# Designing an antibody against a predicted exonuclease

The target is the inhibitor of the KinA pathway to sporulation, a predicted exonuclease from Thermoactinomycetaceae.

Target sequence: MKNLMVLDVKTTCYALGQAPADFIPEIIRIQAIILHTDRMRILEKYHCHIQPTIFPRLSPFCTEFTHIRQQEVDRGIPYQEAMKSISKLTTQYQTIPAFWGYYGHLQLVRQCKRLQVLLPIPKRFITIKHNYSKFYRLEYMKKLGHVLQYHGLESSVPPTDPIADAKKVAKIISILLEEGWEHRYLK

Starting Fv, numbered sequentially along each chain: VH: EVQLVESGGGLVQPGGSLRLSCAASGFTSSGPRTHWVRQAPGKGLEWVASIYRRSGLTSYADSVKGRFTISADTSKNTAYLQMNSLRAEDTAVYYCARRPRPRGPSDPSRALPYWGQGTLVTVSS VL: DIQMTQSPSSLSASVGDRVTITCRASQSIYDLLAWYQQKPGSAPSLLIYSASNLQSGVPSRFSGSRSGTDFTLTISSLQPEDFATYYCQQSLIFSSLTFGQGTKVEIK

Co-folded model of the target and the binder:
């Protein structure tokens, strides 16, 4: 069994149709949980805020949607420093990255390319939303909150927790593994 | 073969506590989840609580949240239900139920083929 | 939450009768429904899983079917040992196993 790095990123964003014409999303928070898949145990937690450089002022929509305040991003670390921290965790625990959906992975790859920073995770990764939907043969992919509701976990992580979404995804992975889910990258 | 045996039921006054046990024997593989289901006299089945044995993740019916705690001892293949602040409406036969460990993504393990015979809890002054 | 509405609440029947019990889910649960039989003084026993699959050891006179959110348990020819209470149970949401109210099948 391998260790998973459960990753969630938050980016700058705007409400539909309100983004500037030249808008580029920038990662402003990274959440990471190292999950030992055999022992079902969290080995380490990490989070940081990252200072956006292209669109440094958060829209009101972004603040409401992500629950990240302007003050938190103003105190954020440079992107390159955050990527070094993730790379150290990847190497230390020999992790396979897992994201809920594709968006977080896409934004990480795009921003690393734009800033000429080496991707701090292996190329191969797992999308838990797709694997969950396939495992349970769901007709439509469900949002993370609805999936938590199916398992009675909708209130199990405080909304003020800075790694709340990574914790939620880690709980779903633990359920999948206990229910007999197998993935070729975890052999 | 697989057997589930509940124990720890009895007569208790309102406000009292009891701890129920569900011991599994004859299992060649453990199911990932244990459920407690209760049935008041003359009434239907009511789910109470569940636990994933390896991760320790738990869930509870609203009627028992804050009063009941489910737990498991993986080394003894036993689950427990700690019942505190008992009320007259908690009077019921308490069953534990389990399913076999699933073997793949389409396993029909969502149903409960294994049930104990139940243990009676009576909450009365 | 998913509500399971089971009907009838009771029925009287004779040995040899065809018996039909229905269960309706308040939303789609696909085929993720189970049927249980409970005799007085005993724990429930699983009859049918995934709407229509007979559990091992269950007589072939029991069958289950699905039409949308409506599920049916049928006993083709009632036997003396079939006088019991029957419950449906949705198995989509694991955290809150929802049972129907039960159908008591009594001898006429």

All structures and binding changes here are computed by a model, not measured.

## 1. Heavy Y52W + R110L

Heavy Y52 rests against target I175, E178 and E179, hydrogen-bonding to E179. Heavy R110 lies against target Y136 and bonds to its backbone. What's the binding verdict on replacing both?

Prediction: Unfavorable, with much weaker binding. The model cannot place this variant reliably. Losing either hydrogen bond could be responsible, and the starting design remains the current lead.

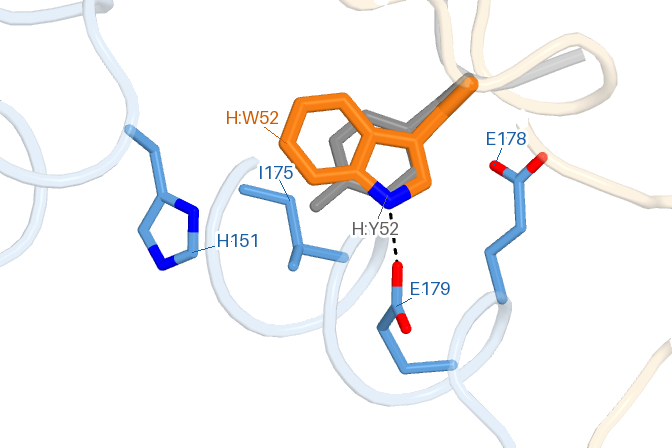
Heavy Y52W near target H151, I175, E178 and E179, with the old side chain gray, the new one orange and target residues blue. Here and below, any dashes link polar atoms that lie close in one sampled model; the text counts only contacts that most of the models share.

## 2. Heavy P32N + S106G + R110Y

Heavy P32 meets target E178, heavy S106 grazes target R137, and heavy R110 holds target Y136. Does binding drop?

Prediction: Yes, it drops, and the mutations are discarded. No dependable structure emerges, so contacts cannot tell us which is responsible.

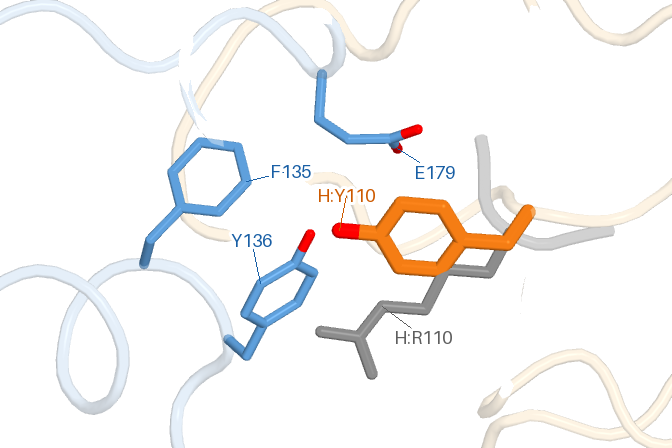
Heavy R110Y near target F135, Y136 and E179.

## 3. Light I93G

Light I93, in CDR-L3, leans on target Y150. Is removing its side chain a gain or a loss?

Prediction: Seemingly a wash. Glycine only brushes target Y150, suggesting that the isoleucine contact contributes little. The current lead keeps I93.

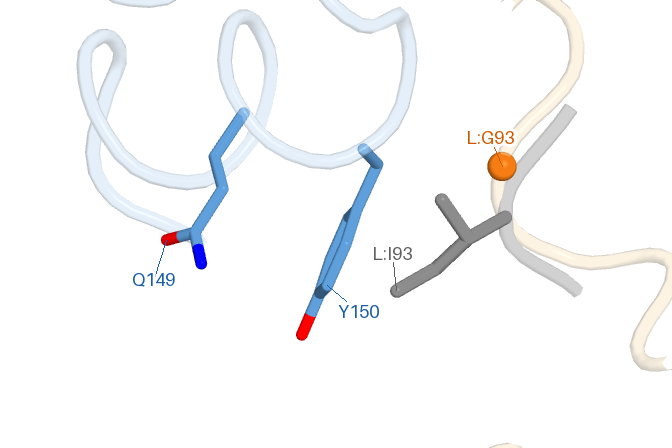
Light I93G near target Q149 and Y150.

## 4. Heavy R54K + G104R + light L92R

Heavy R54 touches target M40 and E178 and hydrogen-bonds to E178 and the D38 backbone. Heavy G104 has no lasting contact, and light L92 skims target L138. Could you say whether this change is favorable?

Prediction: Yes, favorable, and this becomes the current lead. Heavy K54 loses the bond to target D38 but keeps the rest. Heavy R104 finds no stable partner, and light R92 grazes target Y150. These contacts do not explain the gain.

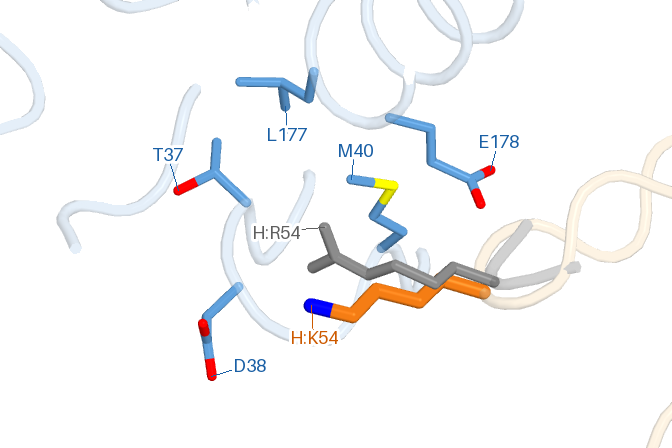
Heavy R54K near target D38, M40 and E178.

## 5. Heavy L57K + P108E + R110L

Heavy L57 sits against target K171 and I175. Heavy P108 has no regular partner, and heavy R110 now only brushes target Y136. Can these mutations be regarded as beneficial?

Prediction: No, they are strongly detrimental and are dropped. The binding arrangement becomes uncertain. Lysine beside target K171 may be repelled, but every variant replacing heavy R110 so far has also fared poorly.

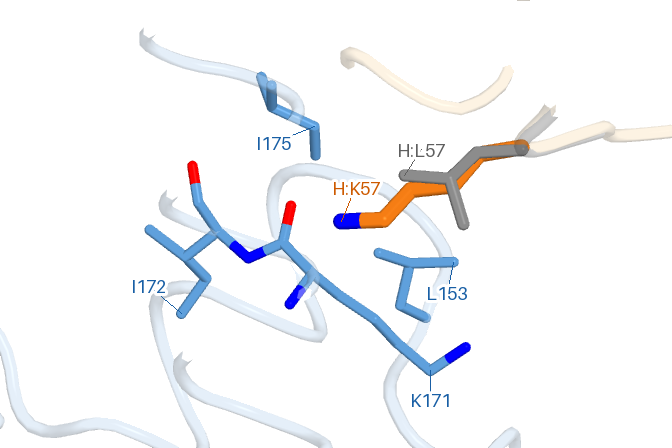
Heavy L57K, laid onto the earlier pose, near target K171 and I175.

## 6. Heavy K54R + P105L + light L32A

Heavy K54 touches target M40 and E178, heavy P105 rests on target F135, and light L32 makes no consistent contact. Which direction does affinity move?

Prediction: Downward, so the current lead stands. Heavy R54 regains its bond to target D38, heavy L105 reaches target W181 as well as F135, and light A32 stays unengaged. The added contacts leave the decline unexplained.

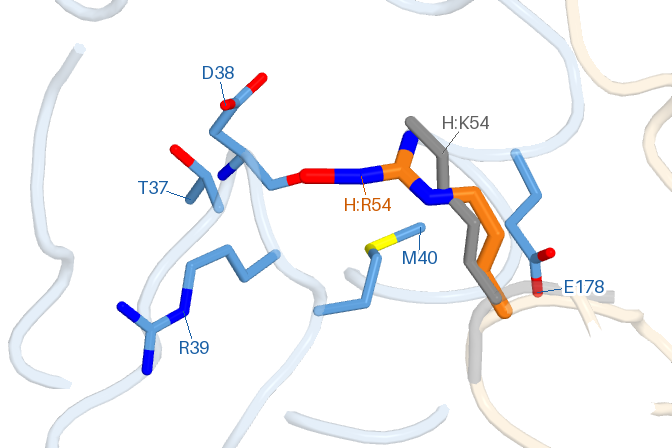
Heavy K54R near target D38, M40 and E178.

## 7. Heavy Y52L + S55L + P102E

Heavy Y52 and S55, in CDR-H2, hydrogen-bond to target E179 and E178 respectively. Heavy P102 grazes target E179. What's the verdict?

Prediction: Binding is far weaker, and nothing is kept. The model settles on no clear placement. Plausibly, the leucines deprive the target glutamates of hydroxyl partners while heavy E102 adds repulsion.

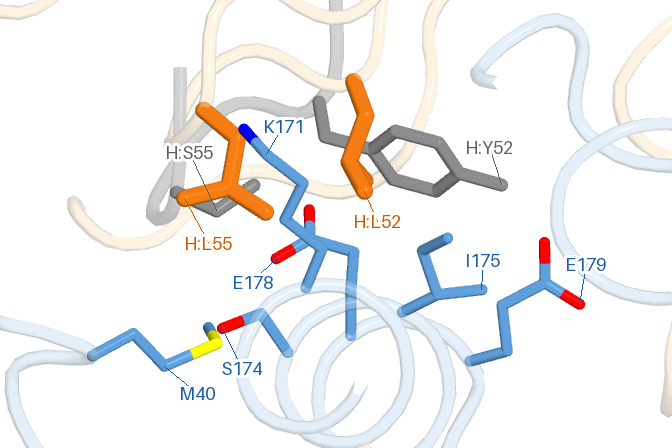
Heavy Y52L + S55L near target M40, I175, E178 and E179.

## 8. Heavy S106G + S109P

In CDR-H3, heavy S106 just reaches target R137, while heavy S109 has no lasting contact. Does binding drop?

Prediction: No, it climbs, and both mutations join the current lead. The antibody shifts: heavy G106 skims target F135, Y136 and R137, heavy P109 stays unengaged, and heavy R104 approaches the like-charged target R137. Glycine's freedom and proline's stiffness may together favor a better-fitting loop.

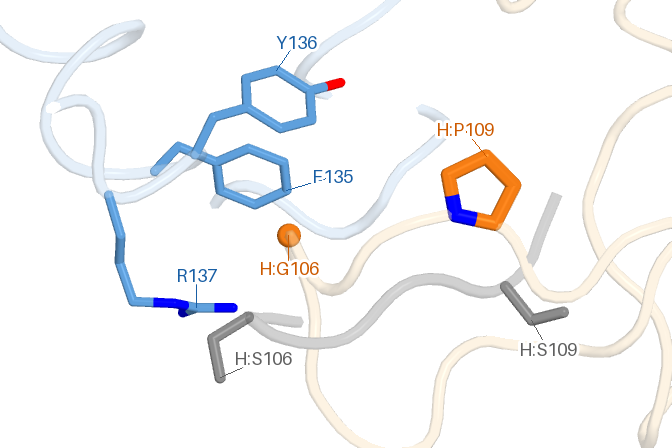
Heavy S106G + S109P, with the old binder laid onto the new pose, near target F135, Y136 and R137.

## 9. Heavy P32Y + P105Y + light F94N

Heavy P32 meets target E178. Heavy P105 rests on target F135 and bonds through its backbone to target R137. Light F94 touches target Y136 and H151 and shares a backbone hydrogen bond with target Y150. Gain or loss, in your view?

Prediction: Seemingly a large loss, so the current lead stays. No trustworthy complex results. Bulky tyrosines may not fit where compact prolines sit, though light N94 could also contribute.

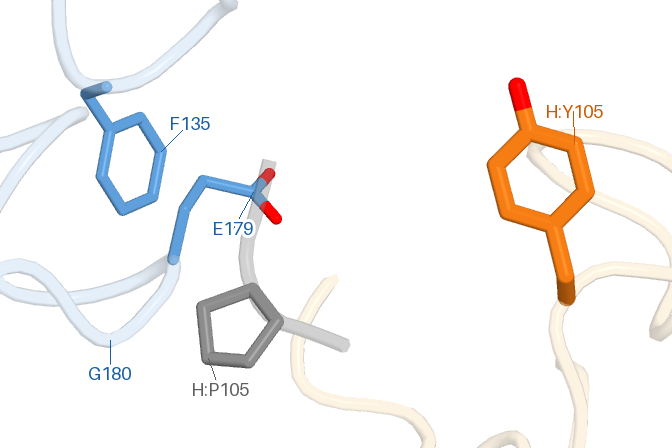
Heavy P105Y, laid onto the earlier pose, near target F135, E179 and G180.

## 10. Heavy D107L

Heavy D107 forms a salt bridge with target R137. Could you say whether leucine is favorable here?

Prediction: No, highly unfavorable, and the aspartate stays. The variant cannot be positioned with confidence. Leucine offers no charge to pair with the arginine, so this lone mutation suggests the salt bridge anchors CDR-H3.

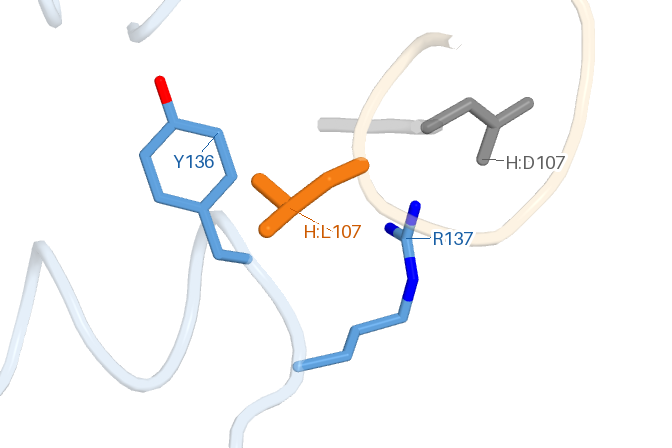
Heavy D107L, laid onto the earlier pose, near target Y136 and R137.

## 11. Heavy G106L

Heavy G106 lightly touches target F135, Y136 and R137. Can a larger, hydrophobic side chain be regarded as beneficial?

Prediction: No, it is severely detrimental, and the glycine stays. The placement again becomes unreliable. The loop probably passes too close to the target for leucine, or needs a bend that glycine makes more easily.

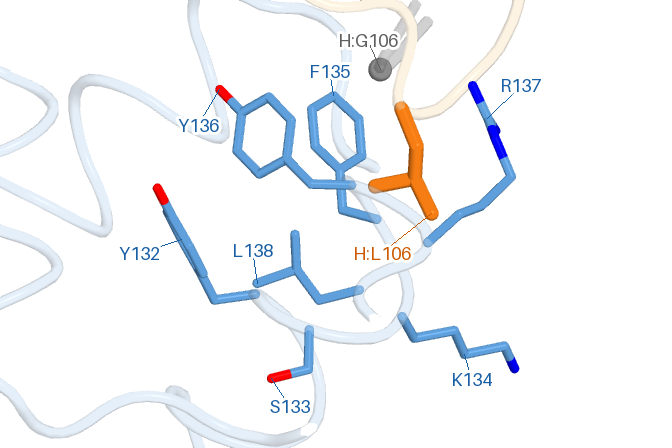
Heavy G106L, laid onto the earlier pose, near target F135, Y136 and R137.

## 12. Light F94P

Light F94 lies against target Y136 and H151, with a backbone hydrogen bond to target Y150. Which direction does affinity move with proline?

Prediction: Upward, and this variant becomes the current lead. Light P94 gives up those contacts and nestles against target Y150, while the backbone of light R92 gains a hydrogen bond to that residue. Proline may hold CDR-L3 in a shape that suits this surface.

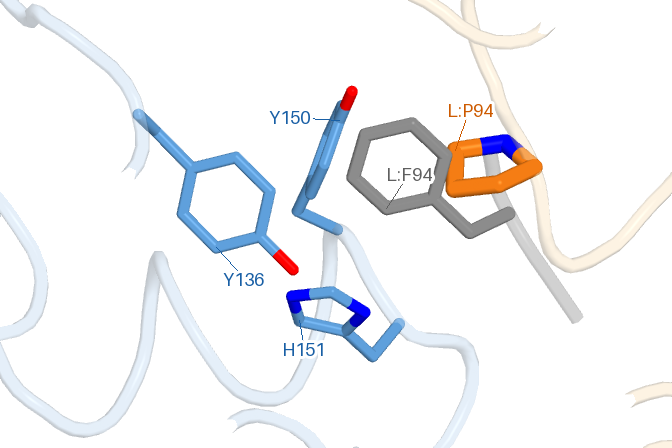
Light F94P near target Y136, Y150 and H151.

## 13. Heavy R104G

Heavy R104 presses against target R137, although both are positive. What's the verdict on returning to glycine?

Prediction: Unfavorable, with much weaker binding, so the arginine stays. The antibody shifts, leaving heavy G104 grazing target F135 and G180. Heavy P102 and light Y30 pick up target E179 and E139 respectively, but heavy P105 loses target F135, R137 and G180. Arginine side chains can stack despite their charge, and that may keep the loop seated.

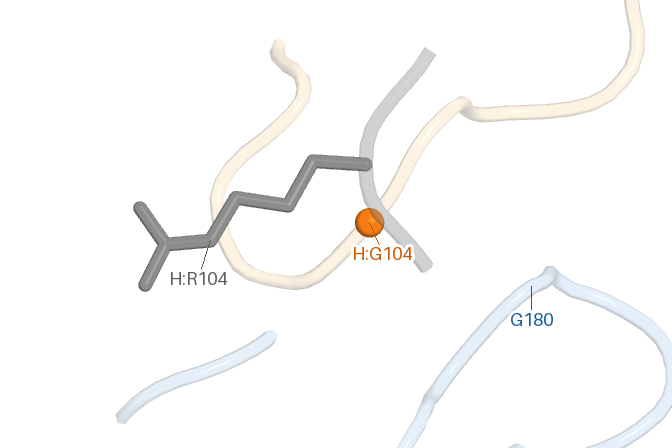
Heavy R104G, with the old binder laid onto the new pose, near target G180.

## 14. Heavy P100K + P108F

Neither of these CDR-H3 prolines touches the target consistently. Does binding drop when both are replaced?

Prediction: No, it holds steady, and the current lead is retained. Heavy K100 finds no partner and heavy F108 only brushes target Y150, so both positions appear peripheral.

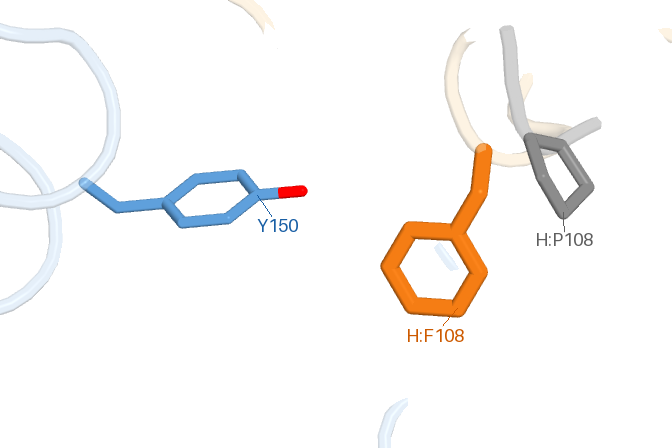
Heavy P108F near target Y150.

## 15. Heavy R104H + G106D + light P94A

Heavy R104 lies against target R137, the heavy G106 backbone hydrogen-bonds to that same residue, and light P94 meets target Y150. Is this a gain or a loss?

Prediction: Seemingly a large loss, and it is discarded. Heavy D106 keeps the backbone bond, but heavy H104 only skims target G180 and light A94 disengages. As the antibody shifts, light Y30 gains target R137, heavy K54 loosens against target E178, and heavy P105 loses target R137 and G180. That resembles heavy R104G, though any of these mutations may contribute.

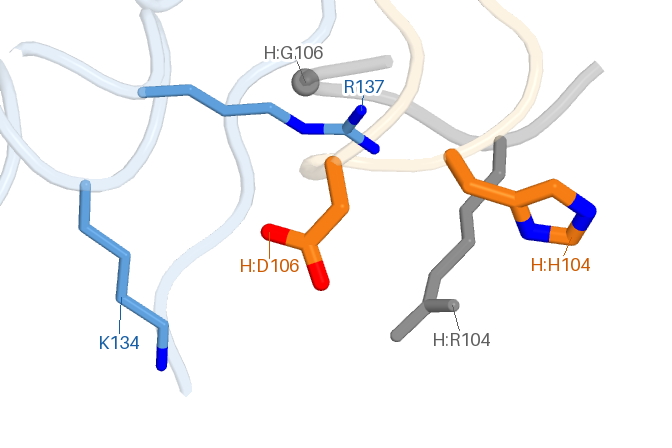
Heavy G106D + R104H, with the old binder laid onto the new pose, near target K134 and R137.

## What this target wants

The best design is variant 12, carrying heavy R54K + G104R + S106G + S109P and light L92R + F94P. It is predicted to bind far better than the start, with moderate confidence in its interface.

Final sequence: VH: EVQLVESGGGLVQPGGSLRLSCAASGFTSSGPRTHWVRQAPGKGLEWVASIYRKSGLTSYADSVKGRFTISADTSKNTAYLQMNSLRAEDTAVYYCARRPRPRRPGDPPRALPYWGQGTLVTVSS VL: DIQMTQSPSSLSASVGDRVTITCRASQSIYDLLAWYQQKPGSAPSLLIYSASNLQSGVPSRFSGSRSGTDFTLTISSLQPEDFATYYCQQSRIPSSLTFGQGTKVEIK

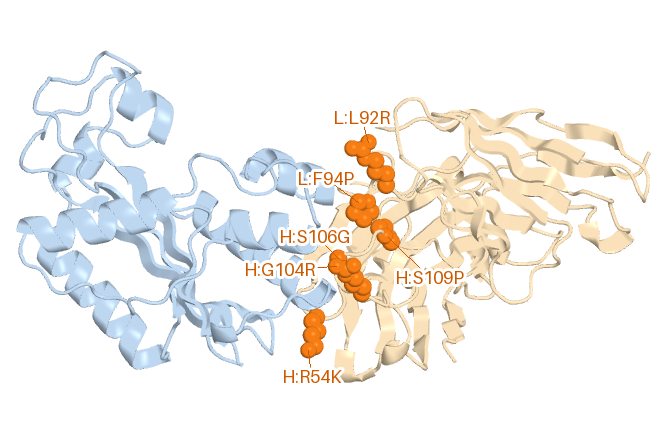
The final complex, with the target pale blue, the binder pale orange and side chains that differ from the start as orange spheres.

Around target R137, the predictions favor a long, positive arginine at heavy 104, a flexible glycine at heavy 106 and an acidic partner at heavy 107, each supported by a single mutation. Compact heavy P105 rests against target F135 and G180.

At target E178 and E179, they favor keeping the hydroxyls of heavy Y52 and S55, with hydrophobic heavy L57 against target I175, although these were changed only in combinations. Beside target Y150, they favor proline at light 94, while light 93 and heavy 100 and 108 appear tolerant.

The predictions argue against leucine at heavy 106 or 107 and against shortening heavy R104. Replacing heavy P32, P105 or R110 also looks risky, though none was tested alone.